Side-chain swaps in an antibody Fv modelled against ribosomal protein S18

The target was 30S ribosomal protein S18 from Streptomyces: MARRQTTKPLKPRPNPLDTARITYIDYKDTDLLRKFISDRGKIRSRRVTRVTARQQRQLAAAIKNAREMALLPHVGNR

The starting Fv, numbered sequentially along each chain, was: VH: QVQLQQSGGGSVKPGGSLKLSCSASGFPVSGYLMSWVRQTPEKRLEWVASMDVKGGTHYPDTVKGRFTISRDTVKNIVYLQMSSLRSEDTAMYYCVRLSLNTSYWGQGTTVTVSS VL: DVLLTQTPLSLPVSLGEQASISCRSSQSLVDSNGISYLEWYLQKPGQSPKLLIYKASNRASGVPDRFSGSGSGTDFTLKISRVEAEDLGIYYCFQWLGFPLTFGGGTKLEIK

Structure prediction before any mutation:
Amino acid sequence: MARRQTTKPLKPRPNPLDTARITYIDYKDTDLLRKFISDRGKIRSRRVTRVTARQQRQLAAAIKNAREMALLPHVGNR
Amino acid sequence: QVQLQQSGGGSVKPGGSLKLSCSASGFPVSGYLMSWVRQTPEKRLEWVASMDVKGGTHYPDTVKGRFTISRDTVKNIVYLQMSSLRSEDTAMYYCVRLSLNTSYWGQGTTVTVSS
Amino acid sequence: DVLLTQTPLSLPVSLGEQASISCRSSQSLVDSNGISYLEWYLQKPGQSPKLLIYKASNRASGVPDRFSGSGSGTDFTLKISRVEAEDLGIYYCFQWLGFPLTFGGGTKLEIK
């Protein structure tokens, strides 16, 4: 009987920062930061990034700093 | 695949001018810190120019006012315009994309300034 | 301006021996987050410089684990645990704390 799928959640994808053993999110590491930014330059949501809430805040702060230091482009503005 | 292909260079007398080109592929030059680094005949490495993502330019005092970094974001080329050249500007000039955990260097272009 | 002083200028070594290269900065390279922005490059004969170490101690991708960097602030060391022929060339330290960007004077690693 195929009444499966009712409750078992999908296996969560690994946290990419933990997998890479990244404990400090450096604003100069723009190659890393770009992995968490969309094509238009917006920070991807945690549903996509699969990082912890603490890590997401660290990513946002590093991205903001990289933009202020002219290492990453700003999001397109209006 | 990131690639930096350099061109330009050559021999020039003191006081002369040259313009170096760096054609980038695999990434947009406008999205990265692009730099020029030269290597003197004595094998010293010296940074000489950078253009940041906002288009700001940065130079050491040794070349400020004589060298200008620029870019063409349509052709994806970074330039170094060198003016009022001196014998101490003789070097191999590298185009560099600086990143924290990677860096990409062009193949180098020789500039010789001599009488 | 940050001055980087490398010692020694020339380092003769036998294959299989350990090599150690020092880089000293005239100013602290530590930013407000405790990170030292000191890098090591190797330039093999006929090639462009290639990144070995960033942030004083992190190996770049593809760099063998016989290379290790250490130090913080103003005093930094690059060690090669067992020198191989492919390790020969000129080693440069480089600071990326801020402009102007500066390199050390270089250390030539060569066979005795």
């Amino acid at each position: 009987m195929a009444r499966r799928q009712t409750t078992k959640p999908l296996k969560p994808r690994p946290n990419p920062l933990d997998t890479a053993r990244i404990t400090y999110i450096d604003y100069k590491d723009t190659d890393l930061l770009r992995k968490f930014i969309s094509d238009r330059g917006k920070i991807r949501s945690r549903r996509v990034t699969r990082v912890t809430a603490r890590q997401q805040r660290q990513l946002a702060a590093a991205i903001k700093n990289a933009r202020e230091m002219a290492l990453l482009p700003h999001v397109g503005n209006r | 695949q990131v690639q930096l292909q350099q061109s330009g260079g050559g021999s020039v007398k003191p006081g002369g001018s040259l313009k170096l080109s760096c054609s980038a592929s695999g990434f947009p030059v406008s999205g990265y810190l692009m730099s020029w680094v030269r290597q003197t005949p004595e094998k010293r490495l010296e940074w000489v120019a950078s253009m940041d993502v906002k288009g700001g330019t940065h130079y050491p005092d040794t070349v400020k006012g004589r060298f200008t970094i620029s870019r063409d974001t349509v052709k994806n080329i970074v330039y170094l315009q060198m003016s009022s050249l001196r014998s101490e500007d003789t070097a191999m000039y590298y185009c560099v994309r600086l990143s924290l955990n990677t860096s990409y260097w062009g193949q180098g272009t020789t500039v010789t300034v001599s009488s | 301006d940050v001055l980087l002083t490398q010692t020694p200028l020339s380092l003769p070594v036998s294959l299989g021996e350990q090599a150690s290269i020092s880089c000293r900065s005239s100013q602290s390279l530590v930013d407000s987050n405790g990170i030292s922005y000191l890098e090591w490059y190797l330039q093999k004969p006929g090639q462009s410089p290639k990144l070995l170490i960033y942030k004083a101690s992190n190996r770049a991708s593809g760099v063998p684990d016989r290379f290790s960097g250490s130090g913080s602030g103003t005093d930094f060391t690059l060690k090669i645990s067992r020198v191989e022929a492919e390790d020969l060339g000129i080693y440069y330290c480089f600071q990326w704390l801020g402009f102007p960007l500066t390199f050390g004077g270089g250390t030539k690693l060569e066979i005795k």

All structures and changes in binding reported here were computed, not measured.

Trial 1. The swap was heavy D52→G, in CDR-H2, where the aspartate rested against target A70. For this binder, it was predicted to hinder binding, and the starting design remained the running best. The variant could not be placed reliably on the target. Glycine removes the side chain and frees the backbone, which may have loosened the loop facing A70.

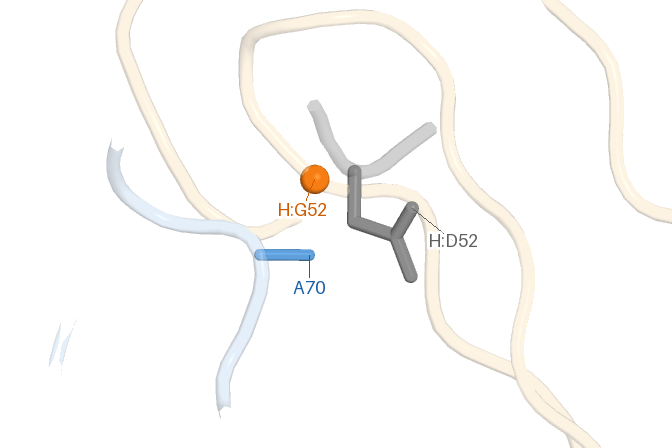
Heavy D52→G beside target A70, with the old side chain in gray, the new one in orange and target residues in blue. In every panel, a dashed line is a polar contact in that particular model; the description keeps to bonds found in a majority of the models.

Trial 2. Heavy G31→E altered a CDR-H1 glycine whose backbone hydrogen-bonded to target R34. In complex with the target, the variant was predicted to enhance affinity, and it became the running best. The glutamate kept the backbone bond and added a salt bridge to R34, and this charge pairing probably contributed to the gain. Heavy Y32 also formed hydrogen bonds to target D31 and R34, and light W96 settled against target K28. Heavy N101, heavy T102 and light L97 lost their bonds to target D29, D31 and K28, respectively.

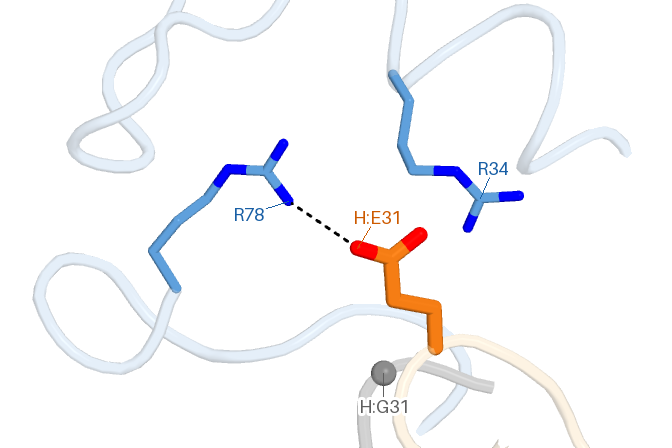
Heavy G31→E with target R34 and R78.

Trial 3. The swaps were heavy Y32→N + heavy H58→Y + light L97→N. Heavy Y32 lay against target D31 and R34 and hydrogen-bonded to both, heavy H58 had no lasting target contact, and light L97 only grazed target K28. As a variant of the running best, the combination was predicted to be a stronger binder, and all three swaps were carried forward. Heavy N32 kept a hydrogen bond to R34, while the other new residues made no steady contact. Heavy E31 lost its salt bridge but met target P73, heavy L33 reached target L71, and heavy R97 came near the like-charged R34. The smaller residue at heavy 32 may have let the interface resettle, but this trial could not separate the swaps.

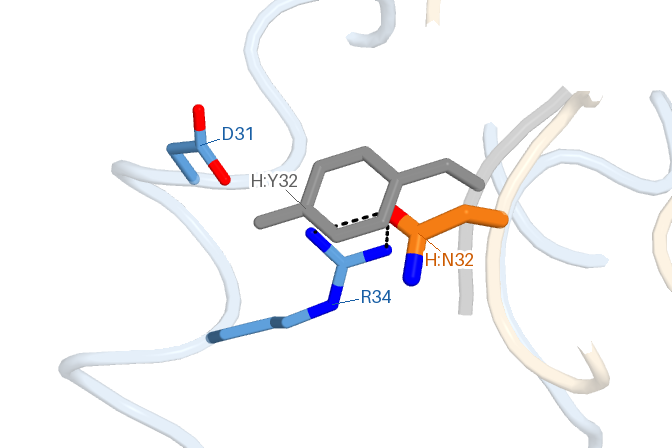
Heavy Y32→N with target D31 and R34.

Trial 4. Light S36→T changed a CDR-L1 serine that had no persistent contact with the target. For this binder, the swap was predicted to be about neutral for binding, and it was not kept. The threonine also stayed clear of the target, so its extra methyl group had no evident partner there.

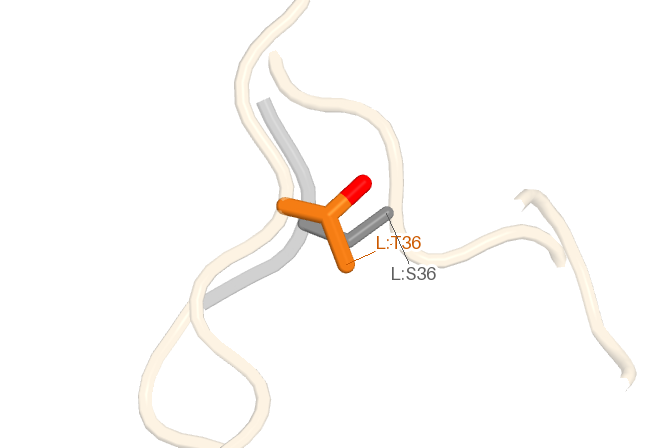
Light S36→T, with no target residue near enough to be drawn.

Trial 5. Light F99→A replaced a CDR-L3 phenylalanine that was not in steady contact with the target. For the complex, this was computed to be a strongly affinity-reducing change, and it was discarded. No dependable binding arrangement emerged. Direct contacts did not explain the loss, although a large aromatic ring here could support the neighbouring loops or the pairing of the heavy and light chains.

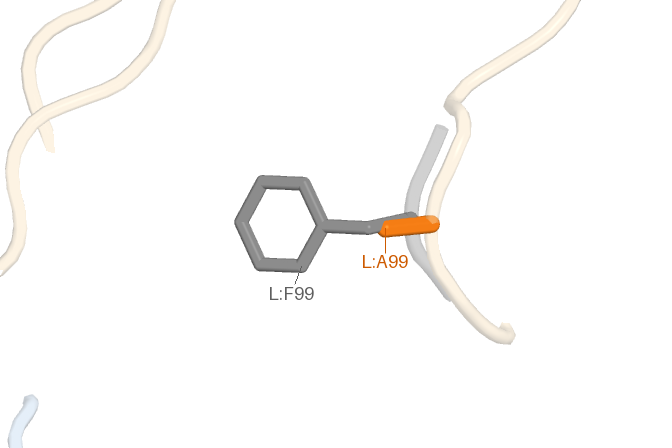
Light F99→A, with no target residue within drawing range.

Trial 6. The swap was heavy V53→I. This CDR-H2 valine made a backbone-to-backbone hydrogen bond with target A70 and nestled against the nonpolar stretch of A70, L71, L72 and P73. The variant was predicted to be a much weaker binder than the running best, which stood. Its position on the target was uncertain. Isoleucine is only one carbon larger than valine, suggesting a close fit with little room for added bulk.

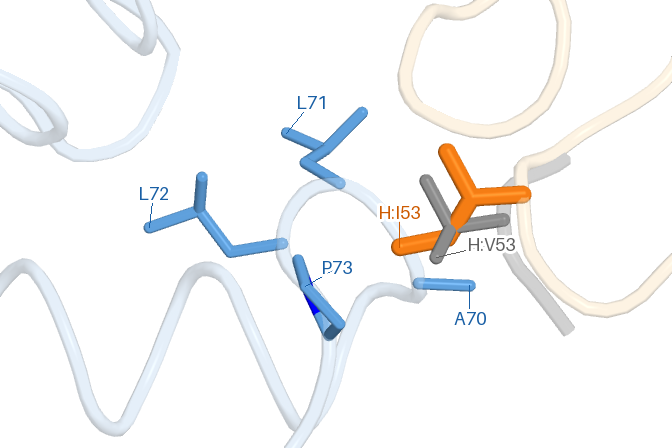
Heavy V53→I with target A70, L71, L72 and P73.

Trial 7. Heavy T102→I + light P100→I changed a CDR-H3 threonine that only brushed target D31 and a CDR-L3 proline with no regular target contact. For this binder, the pair was predicted to help binding and became the running best. Neither isoleucine held a contact with the target. Heavy S99, however, traded its hydrogen bond to the side chain of target D31 for bonds to the T30 side chain and the backbone of T30 and D31. Heavy L33 left target L71, and heavy V53 left target P73. The benefit was probably indirect, through a reseating of CDR-H3, and could not be assigned to either swap.

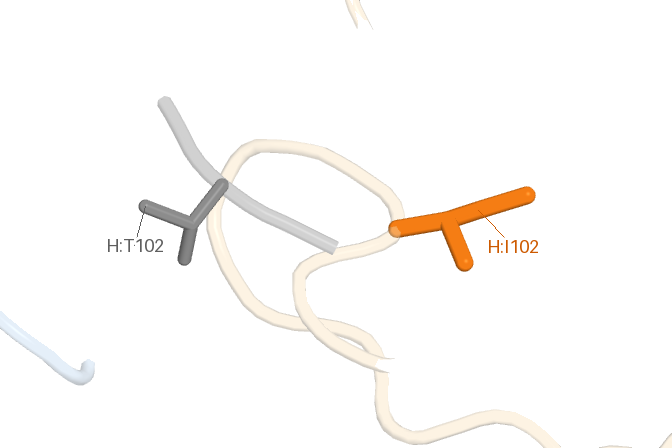
Heavy T102→I, with the old binder laid onto the new pose and no target residue close enough to be drawn.

Trial 8. The swaps were heavy V53→L + heavy L100→F + light I35→E. Heavy V53 bonded to the backbone of target A70 and touched A70 through L72. Heavy L100 shared a backbone hydrogen bond with target K28 and lay along K28 and D29, while light I35 leaned on target Y24. In the modelled complex, the set reduced affinity sharply, and it was dropped. The variant found no well-defined position on the target. Added bulk at either heavy site, or a charge in place of the nonpolar contact with Y24, could have been responsible.

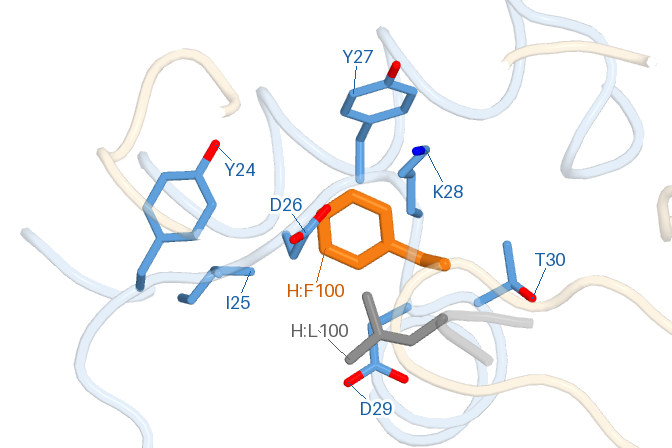
Heavy L100→F with target residues Y24 through T30, the variant laid onto the earlier design's pose.

Trial 9. The swaps were heavy K54→E + heavy S99→K + light W96→Q. Heavy K54 touched target A70 and hydrogen-bonded to H74, and heavy S99 bonded to target T30 and D31. Light W96 made a backbone bond to target K28 and lay against K28 and L71. As a variant of the running best, this was expected to be a far weaker binder and was not retained. No trustworthy pose was obtained. The set reversed a charge, lengthened a small polar residue and removed an aromatic surface, any of which might have disrupted the fit.

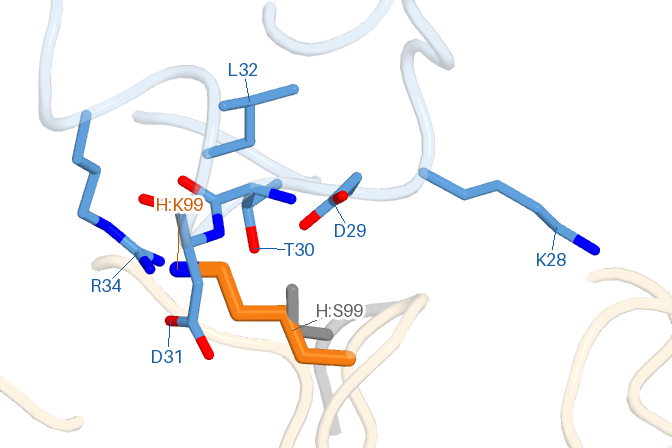
Heavy S99→K with target K28 through L32 and R34, the variant laid onto the earlier design's pose.

Trial 10. Heavy K54→D replaced the same CDR-H2 lysine, which contacted target A70 and H74. For this binder, the swap was predicted to hinder binding severely, leaving the running best unchanged. The variant's placement was again unreliable. Aspartate lacks the reach and hydrogen-bond donor of lysine, and its negative charge may have been repelled by nearby target E68. The same repulsion could have affected the glutamate in trial 9.

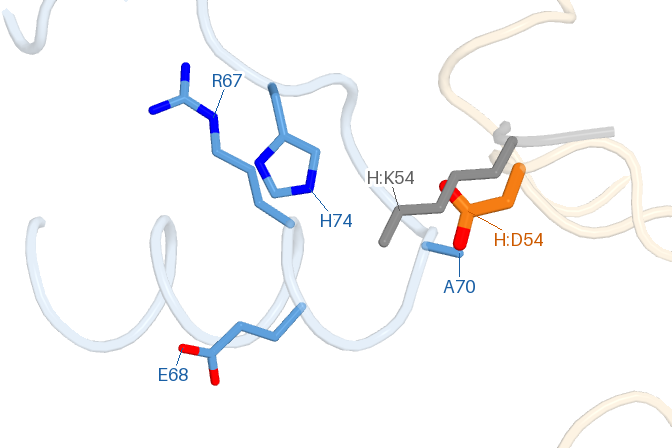
Heavy K54→D with target R67, E68, A70 and H74, the variant laid onto the earlier design's pose.

Trial 11. Heavy V53→L was tested alone, at the valine that bonded to the backbone of target A70 and touched A70 through L72. For the complex, it was predicted to be a strongly affinity-reducing change and was set aside. Leucine contacted the same stretch and reached P73, but the backbone hydrogen bond disappeared and heavy K54 lost contact with A70. Together with the isoleucine result, this suggested that a larger side chain held the loop away from the target backbone.

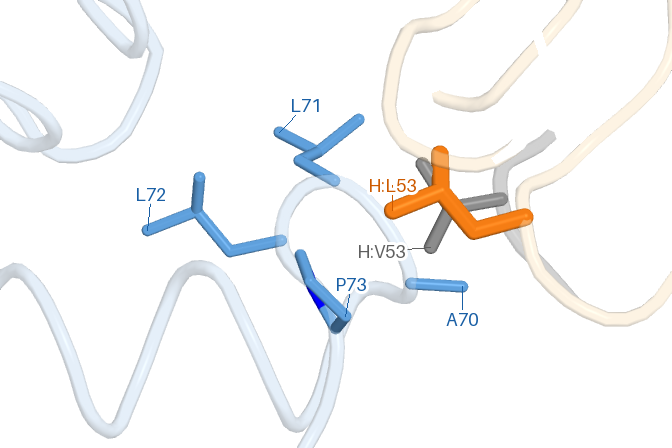
Heavy V53→L with target A70, L71, L72 and P73.

Trial 12. The swap was heavy S99→M, in CDR-H3. The serine sat against target D31 and hydrogen-bonded to the T30 side chain and the backbone of both residues. The variant was modelled as a much weaker binder than the running best and was not adopted. It had no convincing bound arrangement. Methionine, like the lysine in trial 9, is long and lacks a hydroxyl, so it probably crowded the site while giving up the serine's hydrogen bonding.

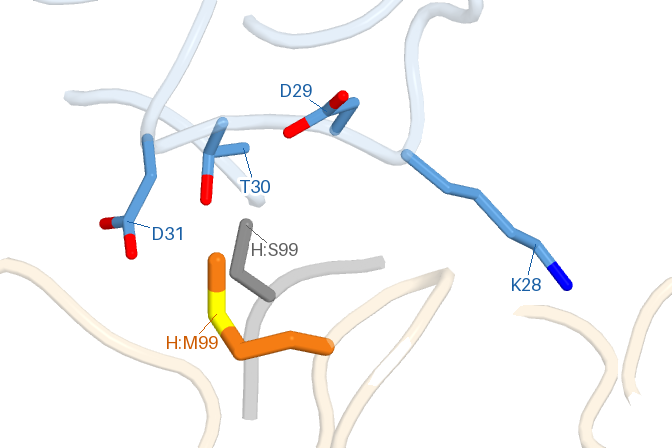
Heavy S99→M with target K28, D29, T30 and D31.

Trial 13. The swaps were heavy E31→W + heavy D52→I. The glutamate made a backbone bond to target R34 and touched P73, and the aspartate rested on target A70. For this binder, the pair was predicted to hinder binding greatly, and neither swap was kept. Tryptophan preserved the backbone bond and spread across target R34, I37, D39, P73 and R78, while isoleucine still touched A70. However, heavy K54 and light F99 both lost contact with A70, and heavy S99 lost its bond to the backbone of target D31. Those losses, or the removal of acidic groups facing an arginine-rich target, may have outweighed the broader contact. Neither swap could be singled out.

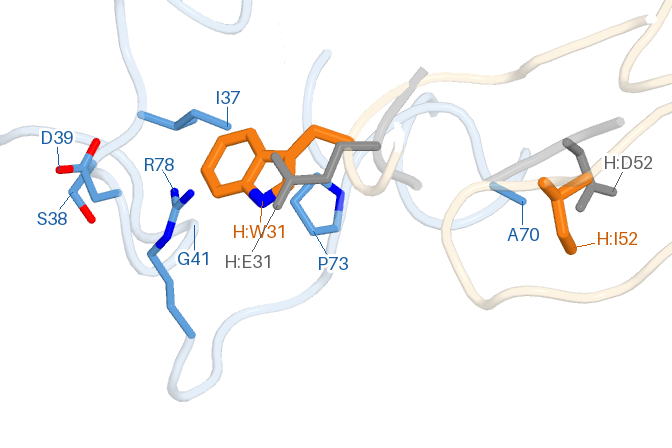
Heavy E31→W + heavy D52→I with target residues including I37, D39, A70, P73 and R78.

Trial 14. Heavy N32→Y restored the starting residue in place of an asparagine that hydrogen-bonded to target R34. In the computed complex, this reduced affinity by a large margin, so the asparagine stayed. Tyrosine regained its packing and hydrogen bonds with target D31 and R34, but heavy S99 lost its bond to the backbone of target T30, and heavy E31 left target P73. The ring probably interfered with the seating of CDR-H3. This isolated a preference for asparagine in this background, even though tyrosine made more contacts of its own.

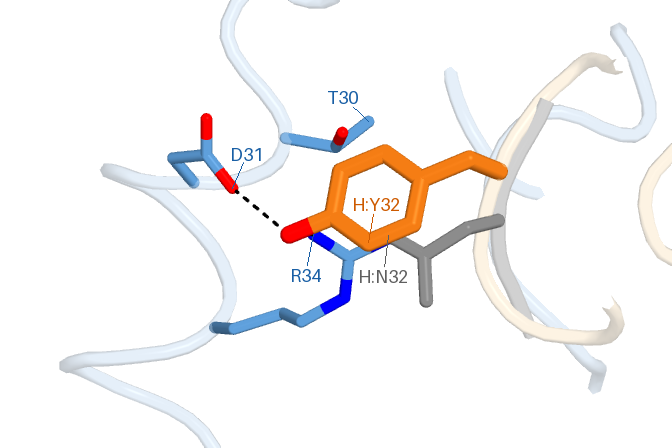
Heavy N32→Y with target T30, D31 and R34.

Trial 15. Light S36→T was tried again, now in the design carrying the trial 7 swaps, where the serine still made no sustained target contact. As a variant of the running best, it was predicted to be a stronger binder and was kept. The threonine did not engage the target, but heavy E31 gained a salt bridge to target R78. The contacts did not show how these changes were linked. Given the neutral result in trial 4, any benefit appeared indirect and dependent on the background.

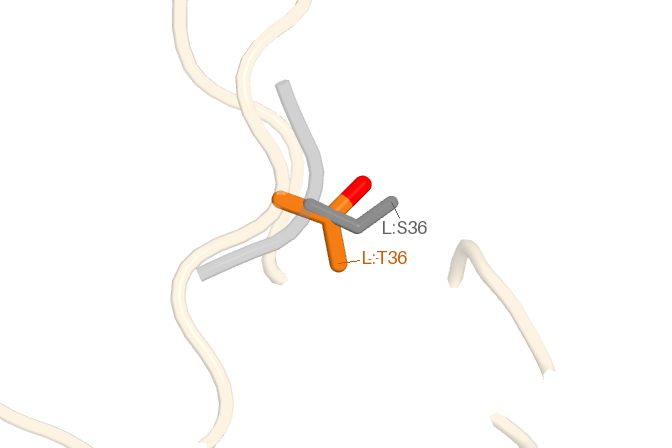
Light S36→T, with no target residue near enough to appear.

The design from trial 15 was the overall best, with a confidently modelled interface and far better predicted binding than the start. It carried heavy G31→E + Y32→N + H58→Y + T102→I and light S36→T + L97→N + P100→I.

Its sequence was: VH: QVQLQQSGGGSVKPGGSLKLSCSASGFPVSENLMSWVRQTPEKRLEWVASMDVKGGTYYPDTVKGRFTISRDTVKNIVYLQMSSLRSEDTAMYYCVRLSLNISYWGQGTTVTVSS VL: DVLLTQTPLSLPVSLGEQASISCRSSQSLVDSNGITYLEWYLQKPGQSPKLLIYKASNRASGVPDRFSGSGSGTDFTLKISRVEAEDLGIYYCFQWNGFILTFGGGTKLEIK

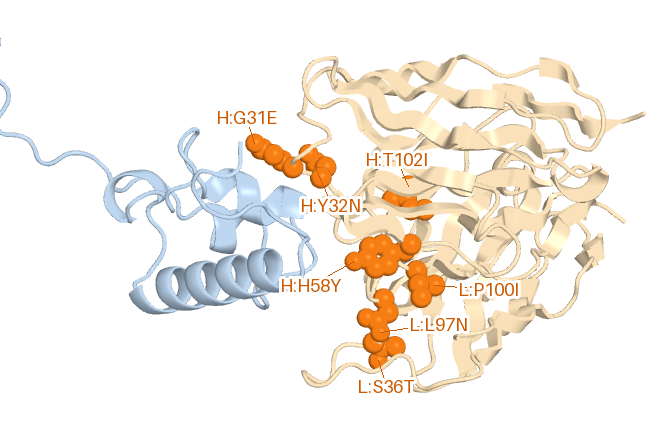
The whole final complex, with the target in pale blue, the binder in pale orange and side chains that differ from the start as orange spheres.

Against this target, the predictions favored a close fit to the nonpolar A70–P73 loop. Valine suited heavy 53, where it allowed a backbone bond to target A70, flanked by aspartate at heavy 52 and lysine at heavy 54. The aromatic light F99, which ended up against target A70 and L71, was also worth keeping. Around target T30, D31 and R34, the models favored compact polar residues, namely serine at heavy 99 and asparagine at heavy 32, with glutamate at heavy 31 within reach of target R34 and R78.

Other contacts held in the final model but were not tested singly. Heavy R97 and light K55 formed salt bridges with target D31 and D26, respectively. Heavy L100, light Y37 and light W96 surrounded target K28, and light N33 and I35 met target Y24.

The predictions disfavored larger side chains at heavy 53, long ones at heavy 99, acids at heavy 54, tyrosine at heavy 32, glycine at heavy 52 and alanine at light 99. Overall, they favored preserving hydrogen bonds to the target backbone over adding bulk for extra contact.